Mutations in a minibinder against a SnoaL-like domain-containing protein

The target is a SnoaL-like domain-containing protein: MTDTQVSAQQSVAERAIAEHIRLVSSGQIDEWIDLFAPDAVLEFPFAPTGVPGAVQGRDALIAHMNNFPKTFDVKFVDLVFHQSTEPTKAIAEFRSTGRAVTTGKPYEQTCISVVYTDAAGRITRYVDYWNPLVAIEALTPGTDGAGADQVAFGS

The starting minibinder is: SLEAFLKMSKKEQKDFALDFYRRYYPDGDDDLSDDEKILAAAIVLAAFFGIPIYEFLYDLLFN

Structure prediction before any mutation:
């Protein structure tokens, strides 16, 4: 059985997730913003308390994606869609592989995305679930004490 | 929000970083000084806020 038989009838929302993953994985950030409707919101329900839990609108989305590759160098893999009753809503699981840029430490994330589009397939709402403890570990230098000791020389 | 964080005083930013450390570093080194805890959290917070890491850390620890 081939993947082409499974994906013959991808919904507009499923295609939007697949394009999101492809463009981020290939570093095509300038094309990435065109996936989104002008007032789209990207939400982070598991973001650590006190940091931004969402970005909304074209300028904020561009700023977000300009900063993402400065933090993480990743590719997304193992995309699996879960059945949805609506063509403008998609639910997918996937993984990231790669590294945190600032520490060089591995960054292996497990993700769920719930994505809503308009009828034209532009993303109106992207709910991005990821594990914040994995992100914090990848961004934390060395052993627990080593990162704290090393900052005195950092700039 | 980033804007709200940047408007905090340096004391408020340090307190925010210590609170972040307690929430997200389970069983962290209990003997770390407050400055060491602030440093560990600040690196992660700067990444999440998109702040230049060295400027943020310098201001929190040395000013």

All structures and effects described here are predictions, and none rests on measurement.

The first design carries p.Ile43Ala, and predicted binding is stronger. In the binder's third helix, Ile43 lies against target Pro141 and Val151; alanine keeps only Pro141, and the binder shifts, perhaps because a smaller side chain lets the helix settle better. This becomes the parent sequence, the best so far and the basis for further mutations.

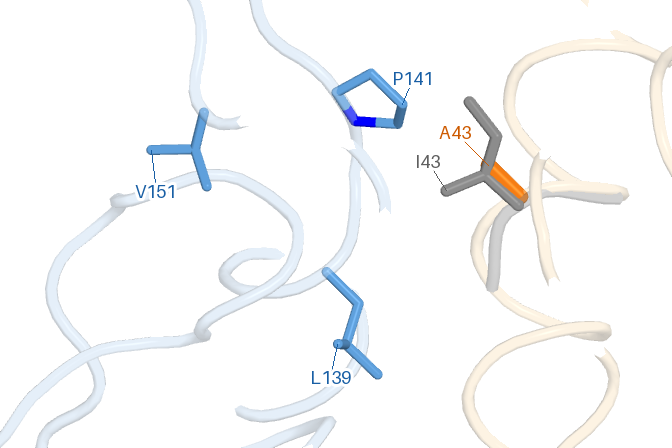
The p.Ile43Ala site, with the old side chain gray, the new one orange and target Leu139, Pro141 and Val151 blue. Throughout, dashed lines are the polar contacts of just the one model drawn; a bond that most other predictions lack is treated as absent in the text.

With p.Tyr24Leu, predicted binding is much weaker. Tyr24, in the second helix, rests on target Pro48 and Ile136 and hydrogen-bonds to Thr49, including its backbone. Leucine offers neither ring nor hydroxyl, which may be why this variant cannot be placed reliably.

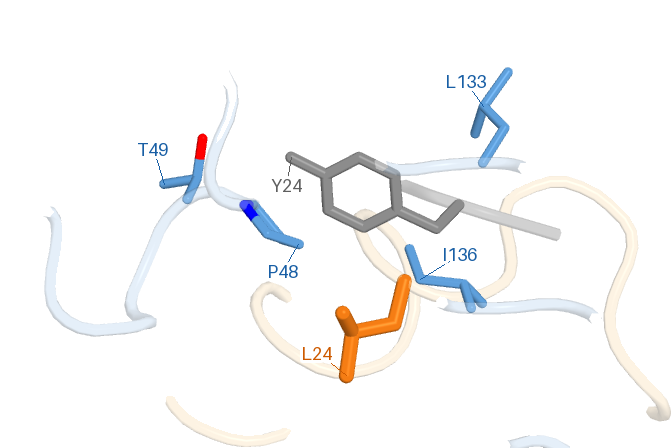
Mutation p.Tyr24Leu, overlaid on the parent pose, with target Pro48, Thr49, Leu133 and Ile136.

The mutation p.Ser1Met is expected to hurt badly. The binder's N-terminal serine has no consistent contact with the target, yet methionine leaves the binding mode uncertain. The contacts do not explain this.

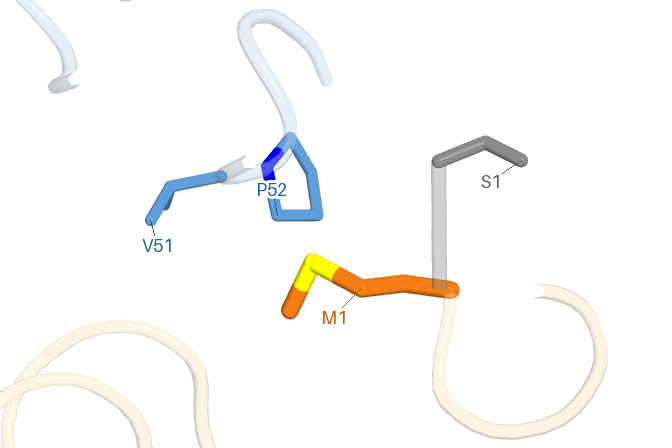
Mutation p.Ser1Met, overlaid on the parent pose, with target Val51 and Pro52.

For p.Tyr25Met/p.Phe49Trp/p.Gly50Thr, predicted binding is far weaker. Met25, in a binder loop, still touches target Ile136 and Thr140 but loses the hydrogen bond to Thr140. Trp49 trades contact with target Val51 for a hydrogen bond to the backbone of target Gly50, while binder Thr50 and Arg23 bond to target Asn67 and Thr49, respectively. Extra hydrogen bonds evidently guarantee nothing, though no single mutation can be blamed.

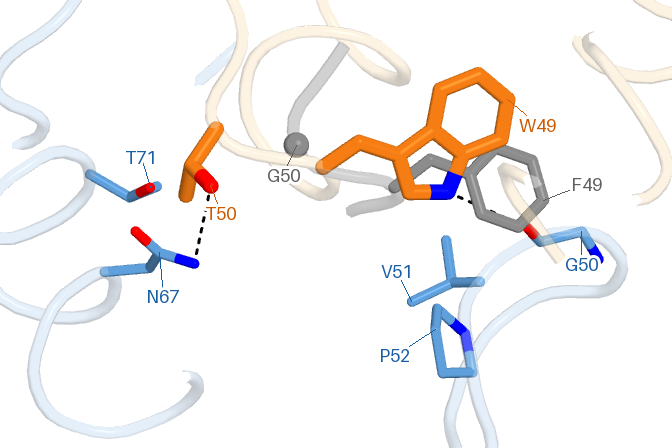
Mutations p.Phe49Trp/p.Gly50Thr with target Gly50, Val51, Pro52 and Asn67.

Combining p.Tyr25Lys/p.Ala40Leu/p.Phe49Gln also makes predicted binding much weaker, and no dependable pose emerges. Ala40 only grazes target Thr140 and Pro141, whereas Tyr25 covers Ile136 and Thr140, and Phe49 covers Val51 and Pro52. Exchanging both rings for flexible polar side chains may sacrifice that packing.

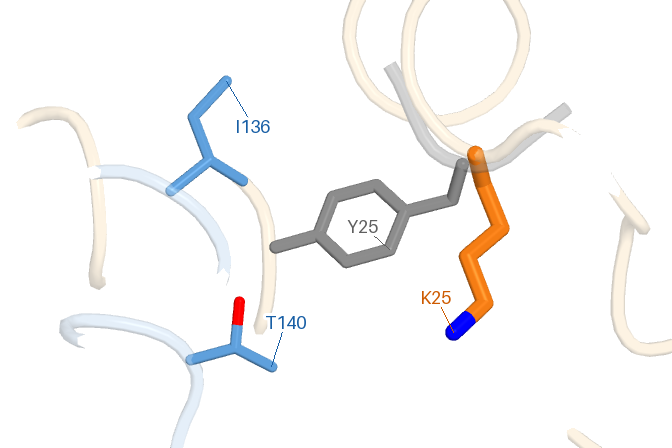
Mutation p.Tyr25Lys, overlaid on the parent pose, with target Ile136 and Thr140.

The design p.Tyr25Trp/p.Val44Leu/p.Phe49His is expected to hurt greatly. In the parent, Val44 fits against target Ile136, Leu139 and Thr140, beside binder Tyr25. Enlarging both could crowd this patch, and histidine is a more polar partner for target Val51 and Pro52, but the modelled complex is too uncertain to tell.

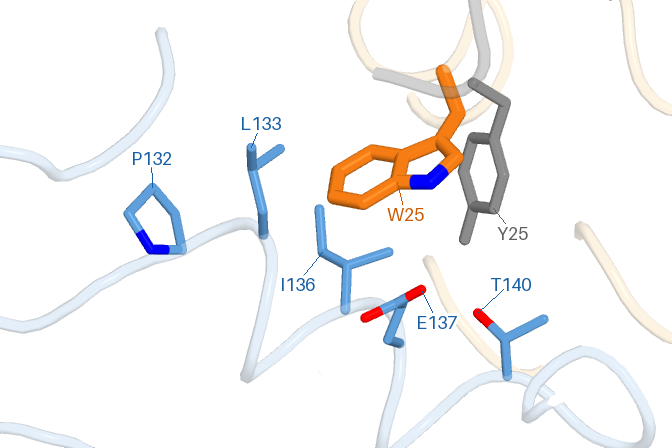
Mutation p.Tyr25Trp with target Leu133, Ile136, Glu137 and Thr140.

With p.Phe20Val/p.Tyr24Trp/p.Tyr54Ile, predicted binding is weaker. Phe20 reaches target Pro48 and Ile136, while valine merely brushes Thr49. Trp24 keeps tyrosine's packing but only the backbone hydrogen bond to Thr49, and position 54 moves from target Ala152 to Lys70. The binder shifts, gaining contacts with target Thr140, Pro141 and Ala148 that apparently fail to offset its looser hold around Pro48 to Gly50.

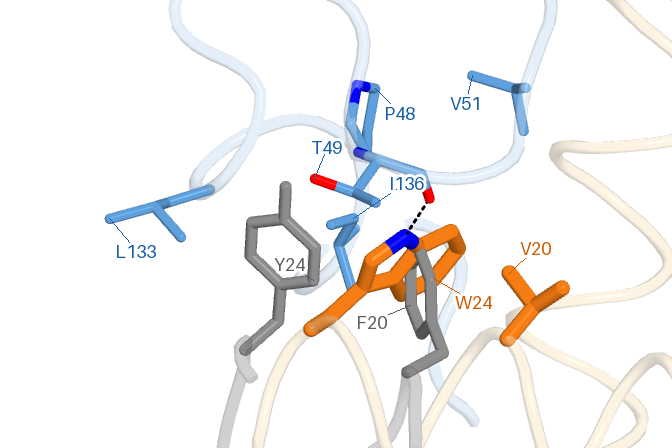
Mutations p.Phe20Val/p.Tyr24Trp with target Pro48, Thr49, Val51 and Ile136.

Next, p.Tyr24Arg/p.Ala43Gly/p.Ala47Lys gives much weaker predicted binding, with no trustworthy placement. It removes the ring at target Pro48 and the methyl at Pro141, and introduces a charge where Ala47 meets target Leu139. Glycine may also loosen the third helix.

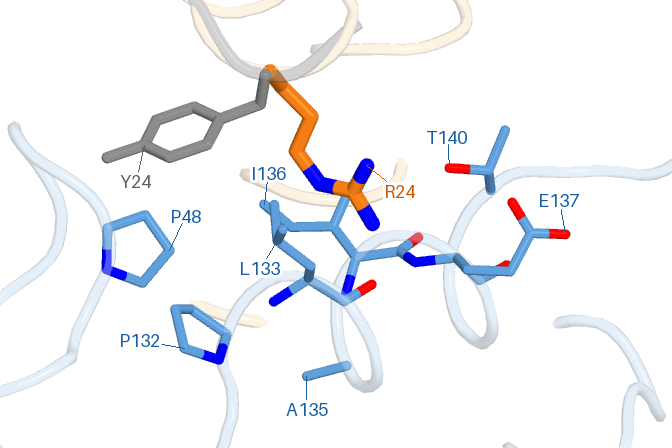
Mutation p.Tyr24Arg, overlaid on the parent pose, with target Pro48, Leu133, Ile136 and Glu137.

The combination p.Phe16Arg/p.Phe48Met/p.Phe49Arg is expected to hurt severely, and its pose is unresolved. In the parent, Phe16 lies on target Gly50, Phe49 on Val51 and Pro52, and Phe48 in the adjoining hydrophobic pocket. Two arginines are plausibly a poor match for this largely nonpolar surface.

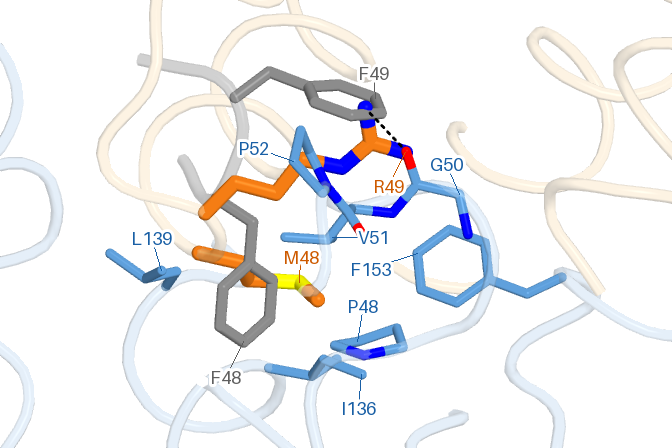
Mutations p.Phe48Met/p.Phe49Arg with target Pro48, Val51, Pro52, Ile136 and Leu139.

On its own, p.Phe48Met leaves predicted binding about the same. Phe48 contacts target Pro48, Val51, Trp130, Ala135, Ile136 and Leu139; methionine loses Trp130 and Ile136 but keeps the rest. A flexible hydrophobic side chain seems sufficient, which points toward the arginines in the previous design. The parent retains Phe48.

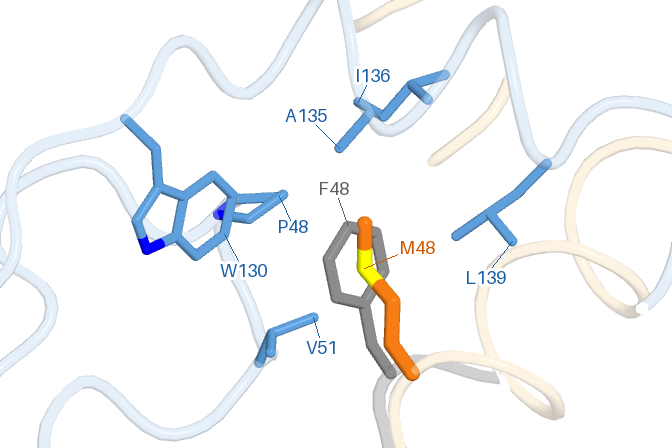
Mutation p.Phe48Met with target Pro48, Val51, Trp130, Ala135, Ile136 and Leu139.

With p.Ala47Tyr, predicted binding is weaker. Alanine touches target Leu139, whereas tyrosine reaches His64, Phe68 and Trp130 and hydrogen-bonds to His64. The binder moves, and Tyr24 and Tyr25 each lose a hydrogen bond, to target Thr49 and Thr140 respectively. The bulky ring seems to win its contacts at the expense of existing ones.

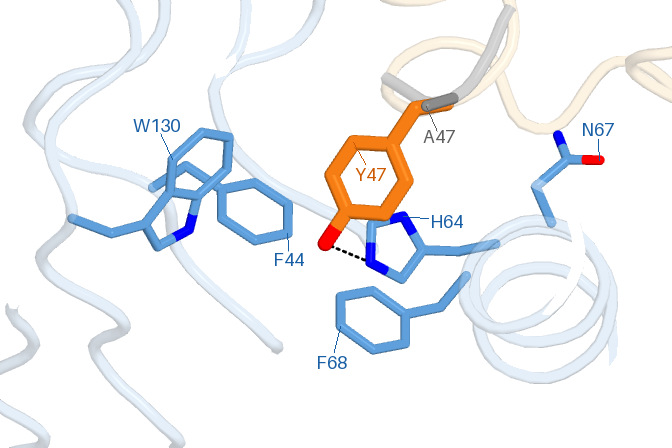
Mutation p.Ala47Tyr, with the parent overlaid on the new pose, near target His64, Phe68 and Trp130.

Introducing p.Tyr25Asp makes predicted binding far weaker, and the binder finds no convincing position. Short, charged aspartate is probably unable to replace tyrosine's packing against target Ile136 and Thr140, and would be costly to shield from water.

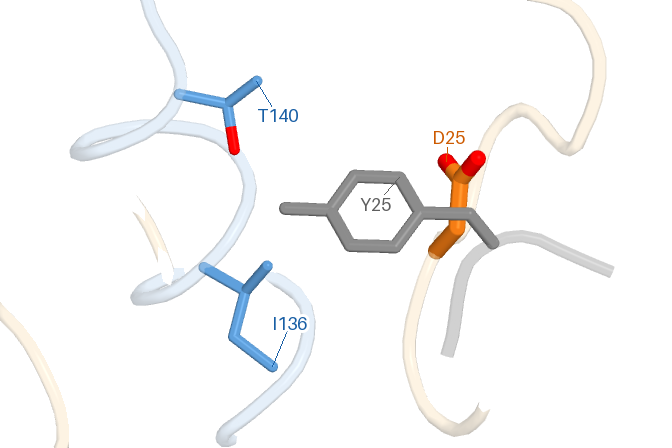
Mutation p.Tyr25Asp with target Ile136 and Thr140.

The design p.Phe20Tyr/p.Arg23Lys/p.Ala47Val is expected to hurt a great deal. It adds a hydroxyl near target Pro48 and Ile136, replaces the arginine lying on Thr49, and puts a branched side chain near Leu139. Each change is chemically modest, and without a reliable pose the cause remains open.

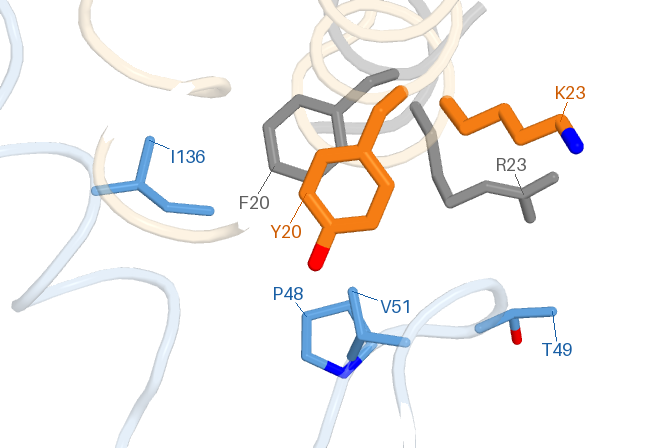
Mutations p.Phe20Tyr/p.Arg23Lys with target Pro48, Thr49, Val51 and Ile136.

For p.Leu2Ala/p.Phe20Leu/p.Tyr54Lys, predicted binding is again much weaker and the placement doubtful. Leu2 hardly reaches target Pro52, so losing the rings of Phe20, at target Pro48 and Ile136, and Tyr54, at Ala152, may matter more, although their effects cannot be separated.

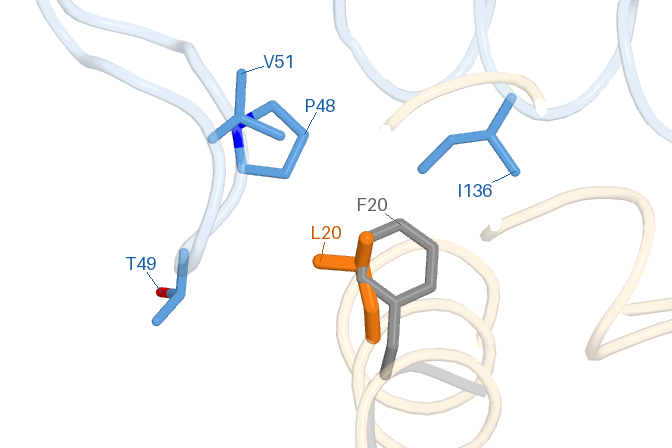
Mutation p.Phe20Leu with target Pro48, Thr49, Val51 and Ile136.

The design p.Phe16Tyr/p.Tyr25Ile/p.Ala40Arg is expected to help. Tyr16 stays on target Gly50 and adds a hydrogen bond to its backbone. Arg40 extends along target Thr140, Pro141 and Thr143, a loop alanine scarcely reaches, and bonds to the backbone of Gly142. Ile25 keeps only packing against Thr140, so tyrosine's hydrogen bond is dispensable here. Elsewhere, the binder's Ala47 backbone bonds to target Asn67. Long side chains donating hydrogen bonds to exposed loop backbone plausibly explain the gain, and all three mutations enter the parent sequence.

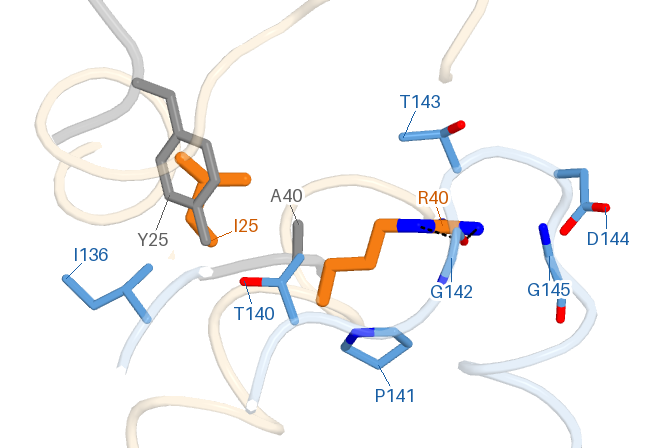
Mutations p.Tyr25Ile/p.Ala40Arg with target Ile136, Thr140, Pro141, Gly142 and Thr143.

With p.Phe49Met, predicted binding is essentially unchanged. At the end of the third helix, Phe49 now touches only target Pro52; methionine reaches Val51 too, while binder Ile53 loses contact with target Val151. Either hydrophobic residue seems to serve, and the parent stays as it is.

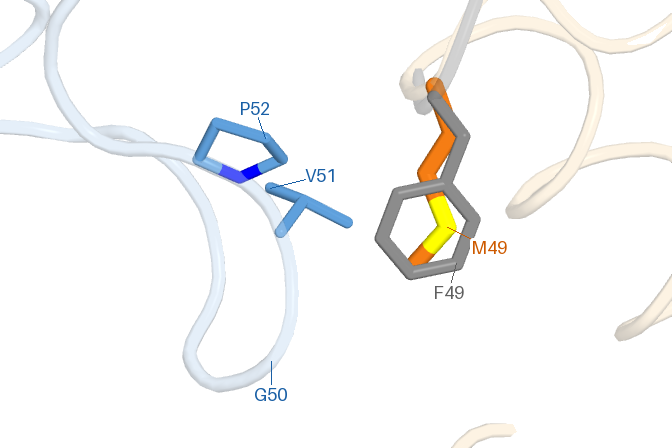
Mutation p.Phe49Met with target Gly50, Val51 and Pro52.

Together, p.Leu39Ile/p.Phe48Trp/p.Leu57Gln make predicted binding much weaker. Trp48 meets the same target residues as phenylalanine, and positions 39 and 57, previously without steady contacts, both reach target Phe153. Only the contact of binder Ile53 with target Val151 goes, which hardly explains so large an effect.

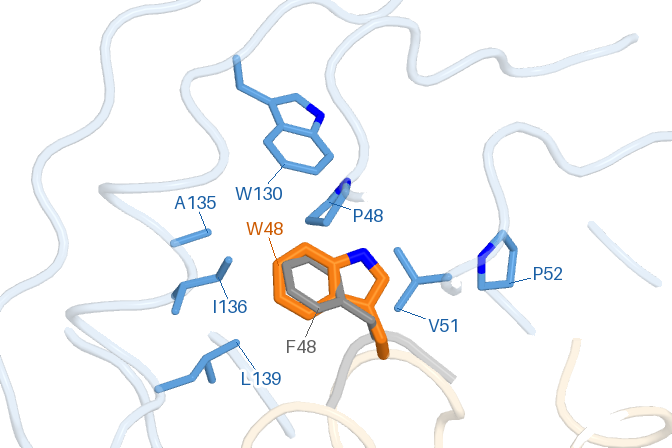
Mutation p.Phe48Trp with target Pro48, Val51, Trp130, Ile136 and Leu139.

With p.Ala47Gly/p.Phe49Met/p.Ile51Pro, predicted binding is stronger. At the start of the fourth helix, Pro51 nestles against target Asn67, Lys70 and Phe153, where isoleucine makes no lasting contact. Gly47 gives up the bond to Asn67 and only skims Leu139, and Met49 spans target Val51 and Pro52. Binder Leu39 gains target Ala148 and Asp149 and Arg23 regains Thr49, while Ile25 and Arg40 lose packing. Since Met49 alone is neutral, the benefit probably involves proline, glycine or the combination. All three join the parent sequence.

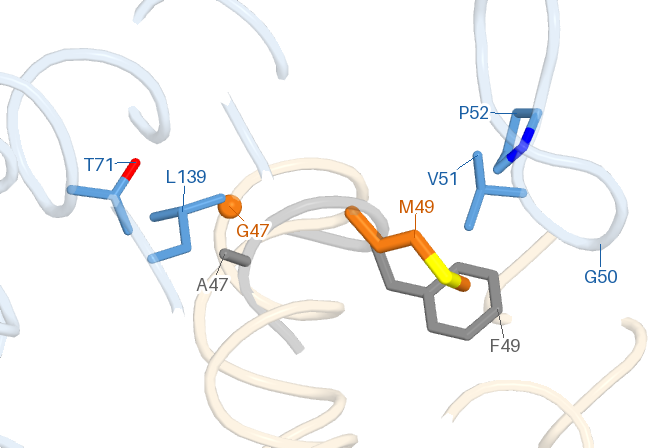
Mutations p.Ala47Gly/p.Phe49Met with target Val51, Pro52, Thr71 and Leu139.

The combination p.Tyr16Leu/p.Val44Met/p.Ala46Glu is expected to hurt badly and yields no credible pose. It removes the hydroxyl that bonds to target Gly50, lengthens the side chain facing Ile136, Leu139 and Thr140, and places a charge where Ala46 meets target Phe153. Any of these could contribute.

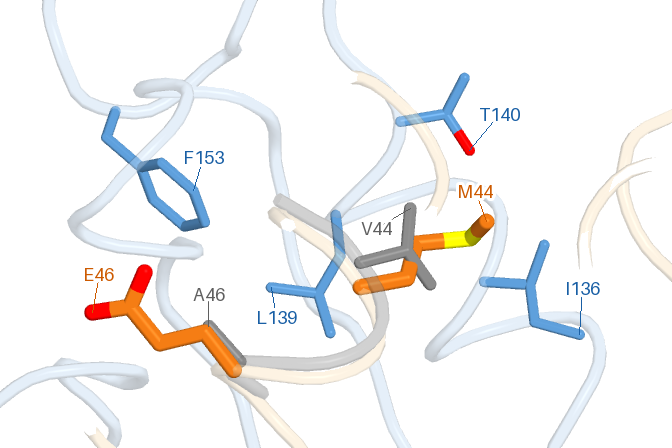
Mutations p.Val44Met/p.Ala46Glu with target Ile136, Leu139, Thr140 and Phe153.

The best design overall carries p.Phe16Tyr/p.Tyr25Ile/p.Ala40Arg/p.Ile43Ala/p.Ala47Gly/p.Phe49Met/p.Ile51Pro. Its predicted binding is far stronger than that of the starting minibinder, and its interface is modelled with confidence.

Its sequence is: SLEAFLKMSKKEQKDYALDFYRRYIPDGDDDLSDDEKILRAAAVLAGFMGPPIYEFLYDLLFN

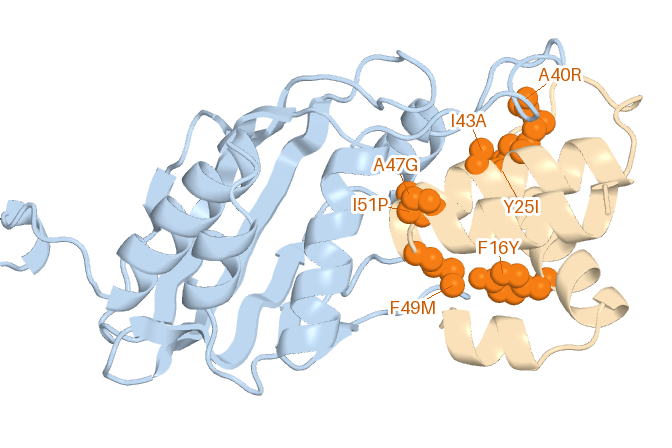
The final complex, with the target pale blue, the binder pale orange and side chains that differ from the start as orange spheres.

The predictions favor a hydrophobic center, with binder Phe48 in the pocket formed by target Pro48, Val51, Trp130, Ala135, Ile136 and Leu139, and binder Val44 and Phe20 alongside. Phenylalanine or methionine serves at both 48 and 49. Around this center they favor side chains that hydrogen-bond to the target's loops: Tyr24 to Thr49, Tyr16 to Gly50, and Arg40 to Pro141 and Gly142. Small residues suit binder positions 43 and 47, and Pro51, Leu39 and Tyr54 extend the interface onto the target's C-terminal stretch from Ala148 to Phe153. The support for Tyr16, Arg40, Gly47 and Pro51 comes only from combinations.

The clearest things to avoid are leucine in place of Tyr24, aspartate at 25 and a bulky ring at 47, along with the unexplained methionine at position 1. With less certainty, the predictions also disfavor replacing Phe20, enlarging Val44 or Phe48, and putting polar or charged residues at 49.